Biochemist: The target is a starch synthase from the Bacteroidota/Chlorobiota group, possibly just one domain: MRVLFVAGEVAPFSETTPTSQVLRTLPEALQEHKEVEPRILMPRYGVVSERRNRLHEVIRLSGAEIEAGSAKDTLKVKVASIPGIRLQVYFMDSVHFFKRKGLHADRRTGADFADNPARALFFARAAFSTVENLGWRPDVVHAAGWISAFVPHVLHMELGENELFAGVRTVFTPDGPDGYVHEVTEAEVQELGLPADMAGQTMRQIGLSTANAAAYATPDAPADGEPDGPQLGDDPEALADIAAELYASLDPALAA

The starting binder is a nanobody, numbered sequentially along its chain: EVQLVESGGGLVQPGGSLTLSCAASGFTFSDYMMAWYRQAPGKKRELVAFILDDGFADYMDSVKGRFTISRDNAKNSVYLQMNSLRAEDTAVYYCAADEGKRSKISWGQGTLVTVSS

Here is the predicted structure of the unmutated complex.
Amino acid sequence: MRVLFVAGEVAPFSETTPTSQVLRTLPEALQEHKEVEPRILMPRYGVVSERRNRLHEVIRLSGAEIEAGSAKDTLKVKVASIPGIRLQVYFMDSVHFFKRKGLHADRRTGADFADNPARALFFARAAFSTVENLGWRPDVVHAAGWISAFVPHVLHMELGENELFAGVRTVFTPDGPDGYVHEVTEAEVQELGLPADMAGQTMRQIGLSTANAAAYATPDAPADGEPDGPQLGDDPEALADIAAELYASLDPALAA
Amino acid sequence: EVQLVESGGGLVQPGGSLTLSCAASGFTFSDYMMAWYRQAPGKKRELVAFILDDGFADYMDSVKGRFTISRDNAKNSVYLQMNSLRAEDTAVYYCAADEGKRSKISWGQGTLVTVSS
Repeated sequence: MRVLFVAGEVAPFSETTPTSQVLRTLPEALQEHKEVEPRILMPRYGVVSERRNRLHEVIRLSGAEIEAGSAKDTLKVKVASIPGIRLQVYFMDSVHFFKRKGLHADRRTGADFADNPARALFFARAAFSTVENLGWRPDVVHAAGWISAFVPHVLHMELGENELFAGVRTVFTPDGPDGYVHEVTEAEVQELGLPADMAGQTMRQIGLSTANAAAYATPDAPADGEPDGPQLGDDPEALADIAAELYASLDPALAA
Repeated sequence: EVQLVESGGGLVQPGGSLTLSCAASGFTFSDYMMAWYRQAPGKKRELVAFILDDGFADYMDSVKGRFTISRDNAKNSVYLQMNSLRAEDTAVYYCAADEGKRSKISWGQGTLVTVSS
């Protein structure tokens, strides 16, 4: 089974949310305890030092022009090993969308970036462009965090006729209780070419409503009206058991 | 002046094995990402595998589990061990030095691998 993790944060590269610790632990646990081949993508935020983390640009995977609304940029793909384990993170790098001093907010002013929905759409499109360039078809895409909230939508609606991604299932894990919250506006929907019914929904709600299933990083839990889903804690073997069971439930052919 | 010299190509039967070698000179080999590409007749040159300076390797899907890229920084060399060869693996194989920071790929001359009964 192949699982693509499309994450806003992976420890130790970025670790402001509980999901960052889950994304450090779960892919390794699945690789060690299950018949799972993980791949991990995250944004290269400007605060993620290329030199300190020994990022290498993979030129062959770089160069795609990705649009999000009226803006576009050339994607650069960079890769680094997670310290202490045999897994790597592929970083979606963009000067326009990600080279900033902050994750969702300017560190100097504390203000959220006005184009955060465009940054999320860019990230989702960049993730699938990279995987397509690798020729690596995932069975499951597990998106985590606010910046990954458009990943299920892009896969199901924009790539629905792409044969490489046919039949791929999605899981969404929202940020924890202290995560970034943004309600998508009508203007943003129109600018980004998103479905009109996304207007008035938070990034959390969009990720949860467009994915095939949900999973929650402890201590997060579904609110009223949110889909039920398993809790992802901190025990590696239990994490692997829980996630593998969830992934298998999405497609009977994956249950073997 | 980057120089990359491939060797080890030849004729092999389906299911057989070959080891390709690439000797590198003219740059600080241990700082570079190294790669193997291949070009079949009438097709575009495609990435086969790459290896980072820390030894992390990745592969195109069709060769994963059959091919292994490795490097020896002391000998300025990169290798491609090819097992369970198939007719579709027939191509000219190129060693490459990916100069990421300079947005440039340096190429060797290529070595022909033919998989045929």

Where is the site?

Structural biologist: It covers target loop residues Arg54 and His56 to Val58, helix residues Ile59, Arg60 and Leu134, and strand residues including Arg2, Glu37, Arg39, Val79 to Ser81, Gln88 and Tyr90. All structures and binding effects here are computed, not measured, and may be mistaken.

Biochemist: What do D98L and E99D do in CDR3?

Structural biologist: The starting binder has no reliable pose, so neither old residue has assignable contacts. Predicted affinity falls. The mutant is also unplaced, leaving the drop unexplained.

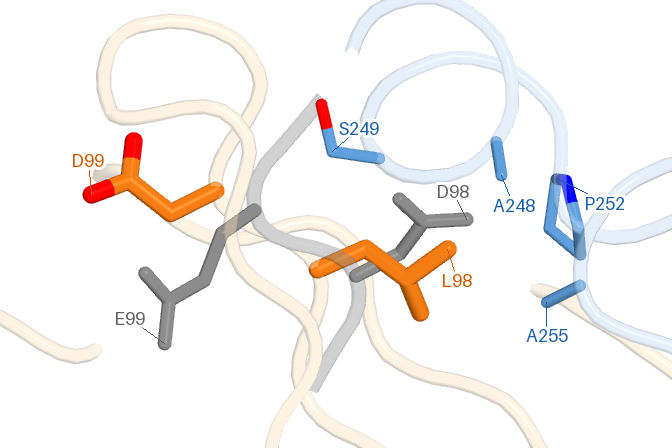
D98L and E99D, with the old binder overlaid on the new pose: old side chains gray, new ones orange, and target Ala248, Ser249, Pro252 and Ala255 blue. In every panel, a dashed line is a polar contact in that particular model; a bond that most other predictions lack is treated as absent in the text.

Biochemist: And S103M, in the same loop?

Structural biologist: Ser103's partners are likewise unknown. The mutant comes out behind in the prediction, with no dependable pose to suggest why.

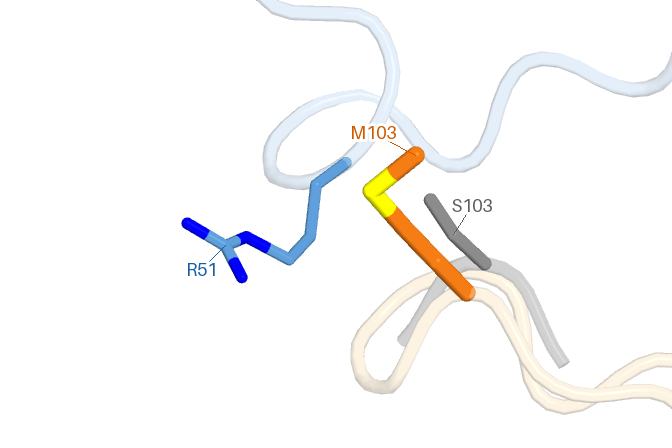
S103M with target Arg51, the old binder overlaid on the new pose.

Biochemist: What about F56G in CDR2?

Structural biologist: Phe56 has no assignable contacts either. Predicted affinity rises sharply, and this mutant becomes the parent. The binder now has a credible pose, with Gly56 grazing target Ser81 and Gln88. Glycine offers so little contact that the likely benefit is removing an obstructing ring or freeing the backbone to turn.

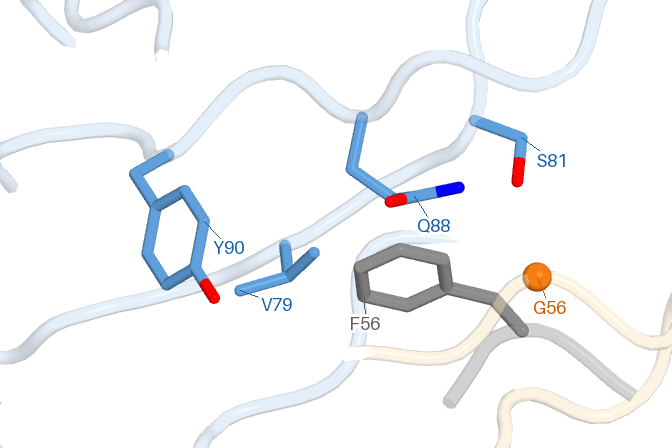
F56G with target Val79, Ser81, Gln88 and Tyr90.

Biochemist: How do D58E and K101Y fare?

Structural biologist: In CDR2, Asp58 forms a salt bridge with target Arg39 and a hydrogen bond to target Tyr90; Lys101 in CDR3 has no stable partner. The pair comes out ahead in the prediction and is carried forward. Glu58 keeps the bridge and rests against Tyr90, while Tyr101 makes no lasting contact. Binder Lys64 no longer crowds target Arg39, though binder Asp61 nears the like-charged target Glu37. Glutamate's extra reach may help, but neither mutation is isolated.

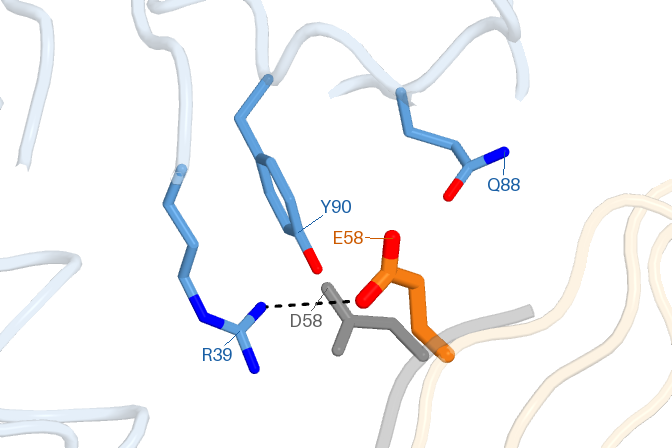
D58E with target Arg39, Gln88 and Tyr90.

Biochemist: What happens with E58S and G100R?

Structural biologist: Glu58 holds that salt bridge, and Gly100 in CDR3 brushes target Glu57 and Ile59. Predicted affinity falls steeply. Ser58 hydrogen-bonds to target Tyr90 but lacks the bridge, and Arg100 lies against target Arg54, Leu55 and His56. Losing a charge pair and bringing two arginines together could both hurt.

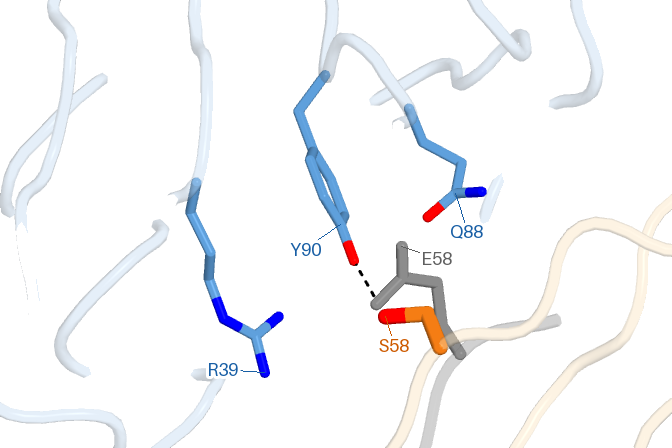
E58S with target Arg39, Gln88 and Tyr90.

Biochemist: And S30N with D98R?

Structural biologist: Ser30 in CDR1 skims target Arg54. Asp98 sits against target Ile59 and hydrogen-bonds to its backbone. This mutant lands far behind in the prediction and has no reliable pose. I suspect the loss of that bond, although either mutation could contribute.

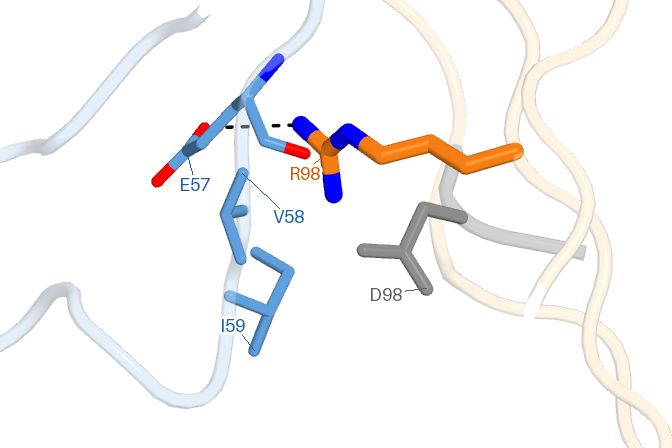
D98R with target Glu57, Val58 and Ile59.

Biochemist: What about D31S and G100S?

Structural biologist: Asp31 in CDR1 lightly touches target Arg54 and His56, as Gly100 does target Glu57 and Ile59. Predicted affinity rises, so both mutations join the parent. Ser31 grazes His56, and Ser100 keeps glycine's faint contacts, which doesn't explain the gain.

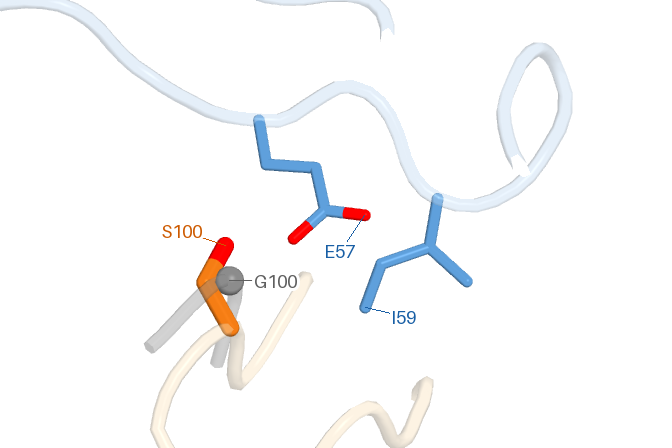
G100S with target Glu57 and Ile59.

Biochemist: What does D98L do alone?

Structural biologist: Asp98 still bonds to the backbone of target Ile59. There is a large fall in predicted affinity, and the pose becomes uncertain. Leucine is similarly branched, but its side chain cannot hydrogen-bond, suggesting that the polar contact matters.

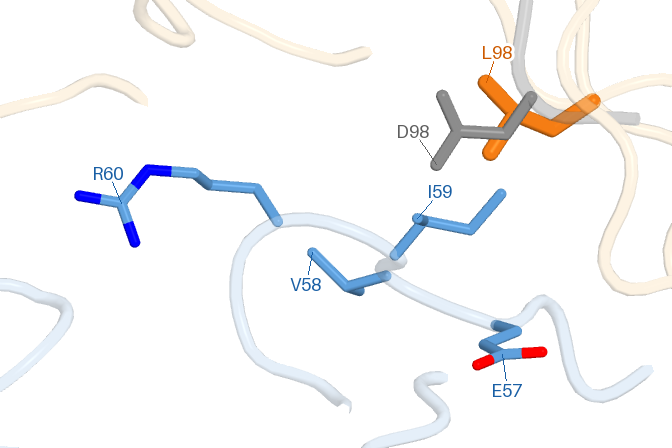
D98L with target Glu57 through Arg60.

Biochemist: And E58H with D98N?

Structural biologist: In this parent, Glu58 leans on and hydrogen-bonds to target Tyr90, while Asp98 holds target Ile59. The prediction puts the mutant far behind. His58 hydrogen-bonds to target Arg39 and Tyr90, Asn98 switches to the backbone of target Glu57, and binder Met33 leaves target Val58. The new bonds apparently cannot make up for the lost acids and packing.

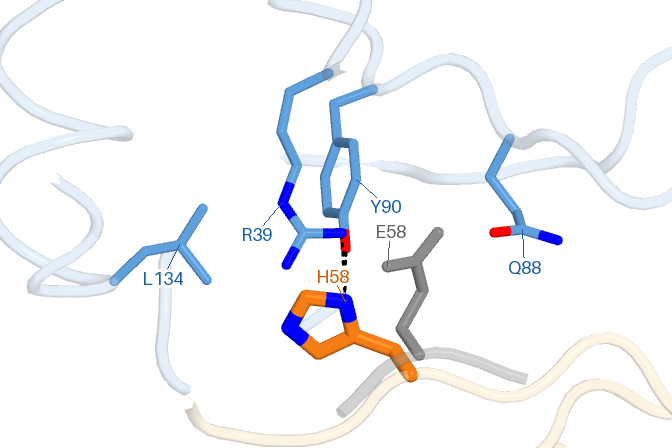
E58H with target Arg39, Gln88, Tyr90 and Leu134.

Biochemist: How about G56A and E58D?

Structural biologist: Gly56 just reaches target Ser81 and Gln88, and Glu58 engages target Tyr90. Predicted affinity falls a long way. Ala56 presses against Gln88, and Asp58 bonds to target Arg39 and Tyr90, but binder Asp98 loses its backbone bond. The added methyl or shorter acid may shift the whole binder.

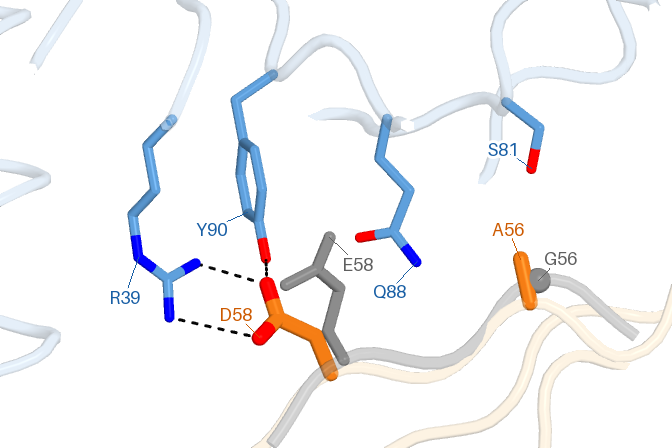
E58D and G56A with target Arg39, Ser81, Gln88 and Tyr90.

Biochemist: What if E58D comes with S100L?

Structural biologist: Glu58 lies on target Tyr90; Ser100 skims target Glu57 and Ile59. This pair ends up far behind in the prediction. Asp58 bridges to target Arg39, and Leu100 settles against target His56, while binder Asp53 and Met33 lose their packing. Leucine may displace existing contacts, though its effect isn't separable.

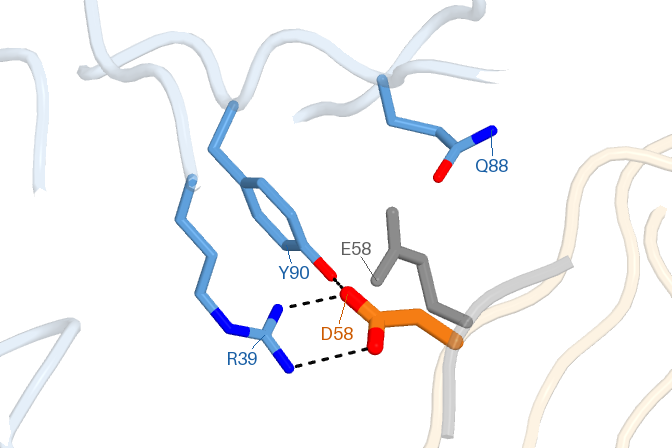
E58D with target Arg39, Gln88 and Tyr90.

Biochemist: And D98N with S100Y?

Structural biologist: Asp98 bonds to target Ile59, which Ser100 only brushes. Predicted affinity falls heavily. Asn98 again bonds to the backbone of target Glu57, Tyr100 meets target His56, and binder Glu58 stops packing against target Tyr90. A rearranged CDR3 may disturb CDR2's fit.

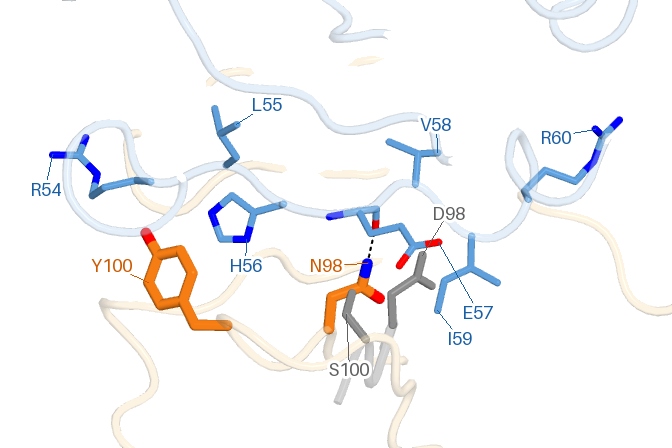
D98N and S100Y with target Arg54 through Arg60.

Biochemist: What do D53Q and D54Q do in CDR2?

Structural biologist: Asp53 forms a salt bridge with target Arg54 and both packs against and hydrogen-bonds to target His56. Binder Asp54 hydrogen-bonds to target Ser81. The mutant comes out far behind in the prediction, without a trustworthy pose. Longer, neutral glutamines probably cannot reproduce that network.

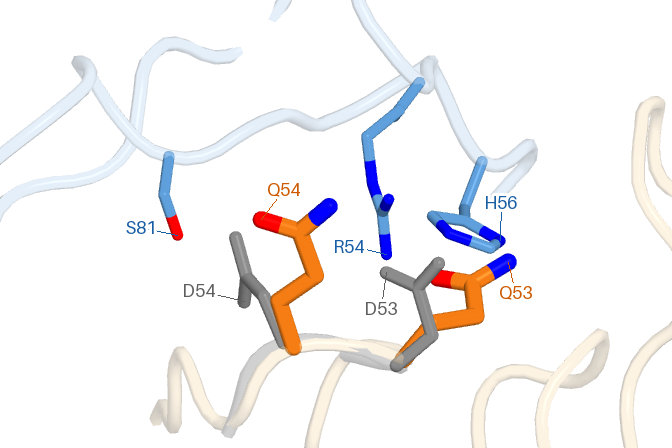
D53Q and D54Q overlaid on the parent's pose, with target Arg54, His56 and Ser81.

Biochemist: And D53S with E58D?

Structural biologist: Asp53 grips target Arg54 and His56, and Glu58 contacts target Tyr90. Predicted affinity falls sharply. Ser53 scarcely reaches Arg54, and although Asp58 pairs with target Arg39, the binder loses Met33's packing and Asp98's backbone bond. Serine seems too short and lacks the charge, but E58D may share the blame.

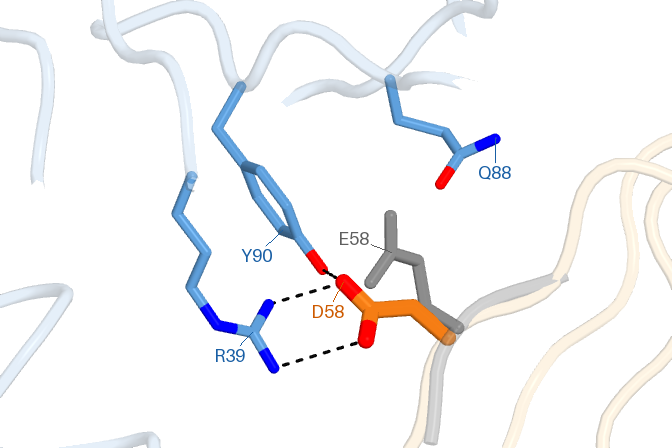
E58D with target Arg39, Gln88 and Tyr90.

Biochemist: How do A57Q and D98Y compare with the parent?

Structural biologist: Ala57 in CDR2 grazes target Gln88, and Asp98 holds target Ile59. The prediction leaves this mutant far behind, with no settled pose. A bulky ring plausibly disrupts the backbone bond, though Gln57 could also interfere.

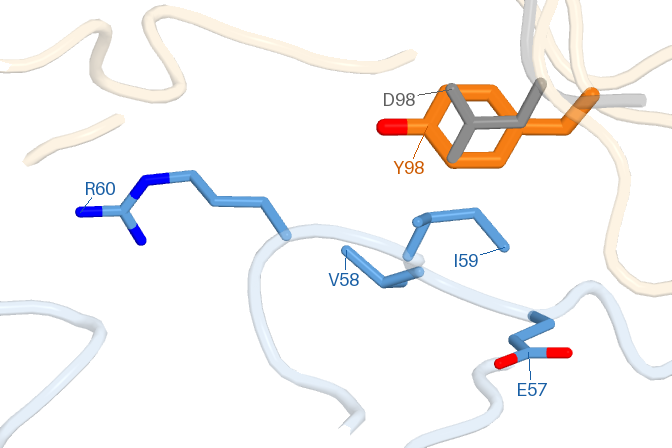
D98Y with target Glu57 through Arg60.

Biochemist: What about K104V in CDR3?

Structural biologist: Lys104 hardly touches target Ile59. Predicted affinity falls greatly, and the pose is no longer reliable. So faint a contact doesn't explain this; perhaps valine alters the loop's shape.

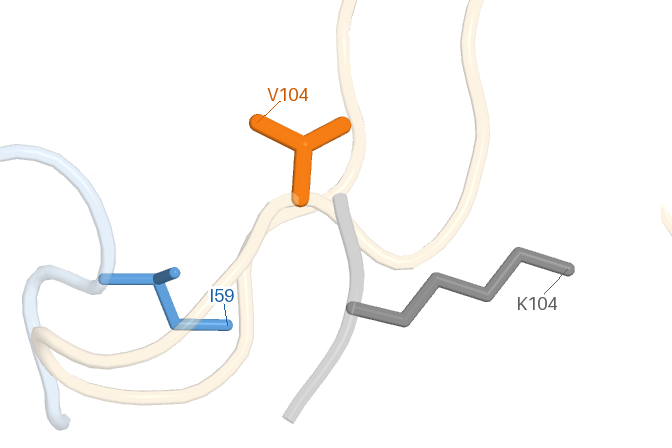
K104V overlaid on the parent's pose, with target Ile59.

Biochemist: Which design is best overall?

Structural biologist: The one carrying D31S, F56G, D58E, G100S and K101Y, which is far ahead of the start in the prediction and has a confidently modelled interface: EVQLVESGGGLVQPGGSLTLSCAASGFTFSSYMMAWYRQAPGKKRELVAFILDDGGAEYMDSVKGRFTISRDNAKNSVYLQMNSLRAEDTAVYYCAADESYRSKISWGQGTLVTVSS

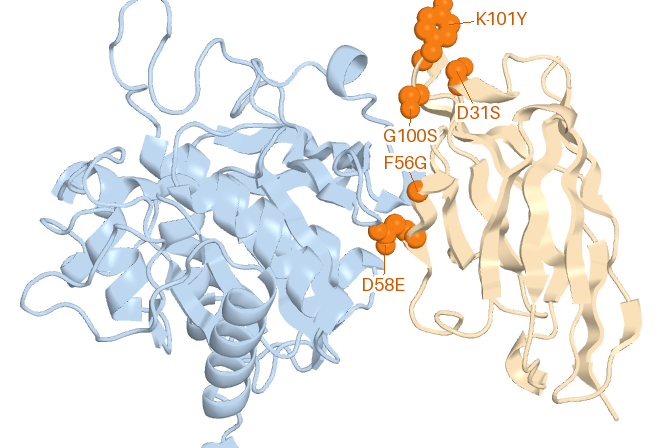
The final complex, with the target pale blue, the binder pale orange and side chains that differ from the start as orange spheres.

Biochemist: So what does this target want from a binder?

Structural biologist: The predictions favor hydrophobic packing combined with well-placed acids. Binder Met33, Phe50 and Leu52 together cover target His56, Val58, Val79, Ala80 and Tyr90. Binder Tyr37, Met60 and Ile105 meet target Arg60, Leu134 and Ile59, respectively, while binder Asp61 and Lys64 form salt bridges with target Arg2 and Glu37. No mutant tests those positions.

Among the binder positions that vary, the clearest preferences are glycine at 56 and aspartate at 98, facing the backbone of target Ile59. Single mutations also support keeping Lys104 and, in the starting binder, Ser103. Paired mutations suggest Asp53 for target Arg54 and His56, Asp54 for target Ser81, Glu58 beside target Tyr90, and a small residue at binder position 100.

The predictions argue against bulk at 56 or 100, shortening Glu58, and replacing those acids. New contacts alone are a poor guide, since several mutants gain some, lose others elsewhere, and fall in predicted affinity.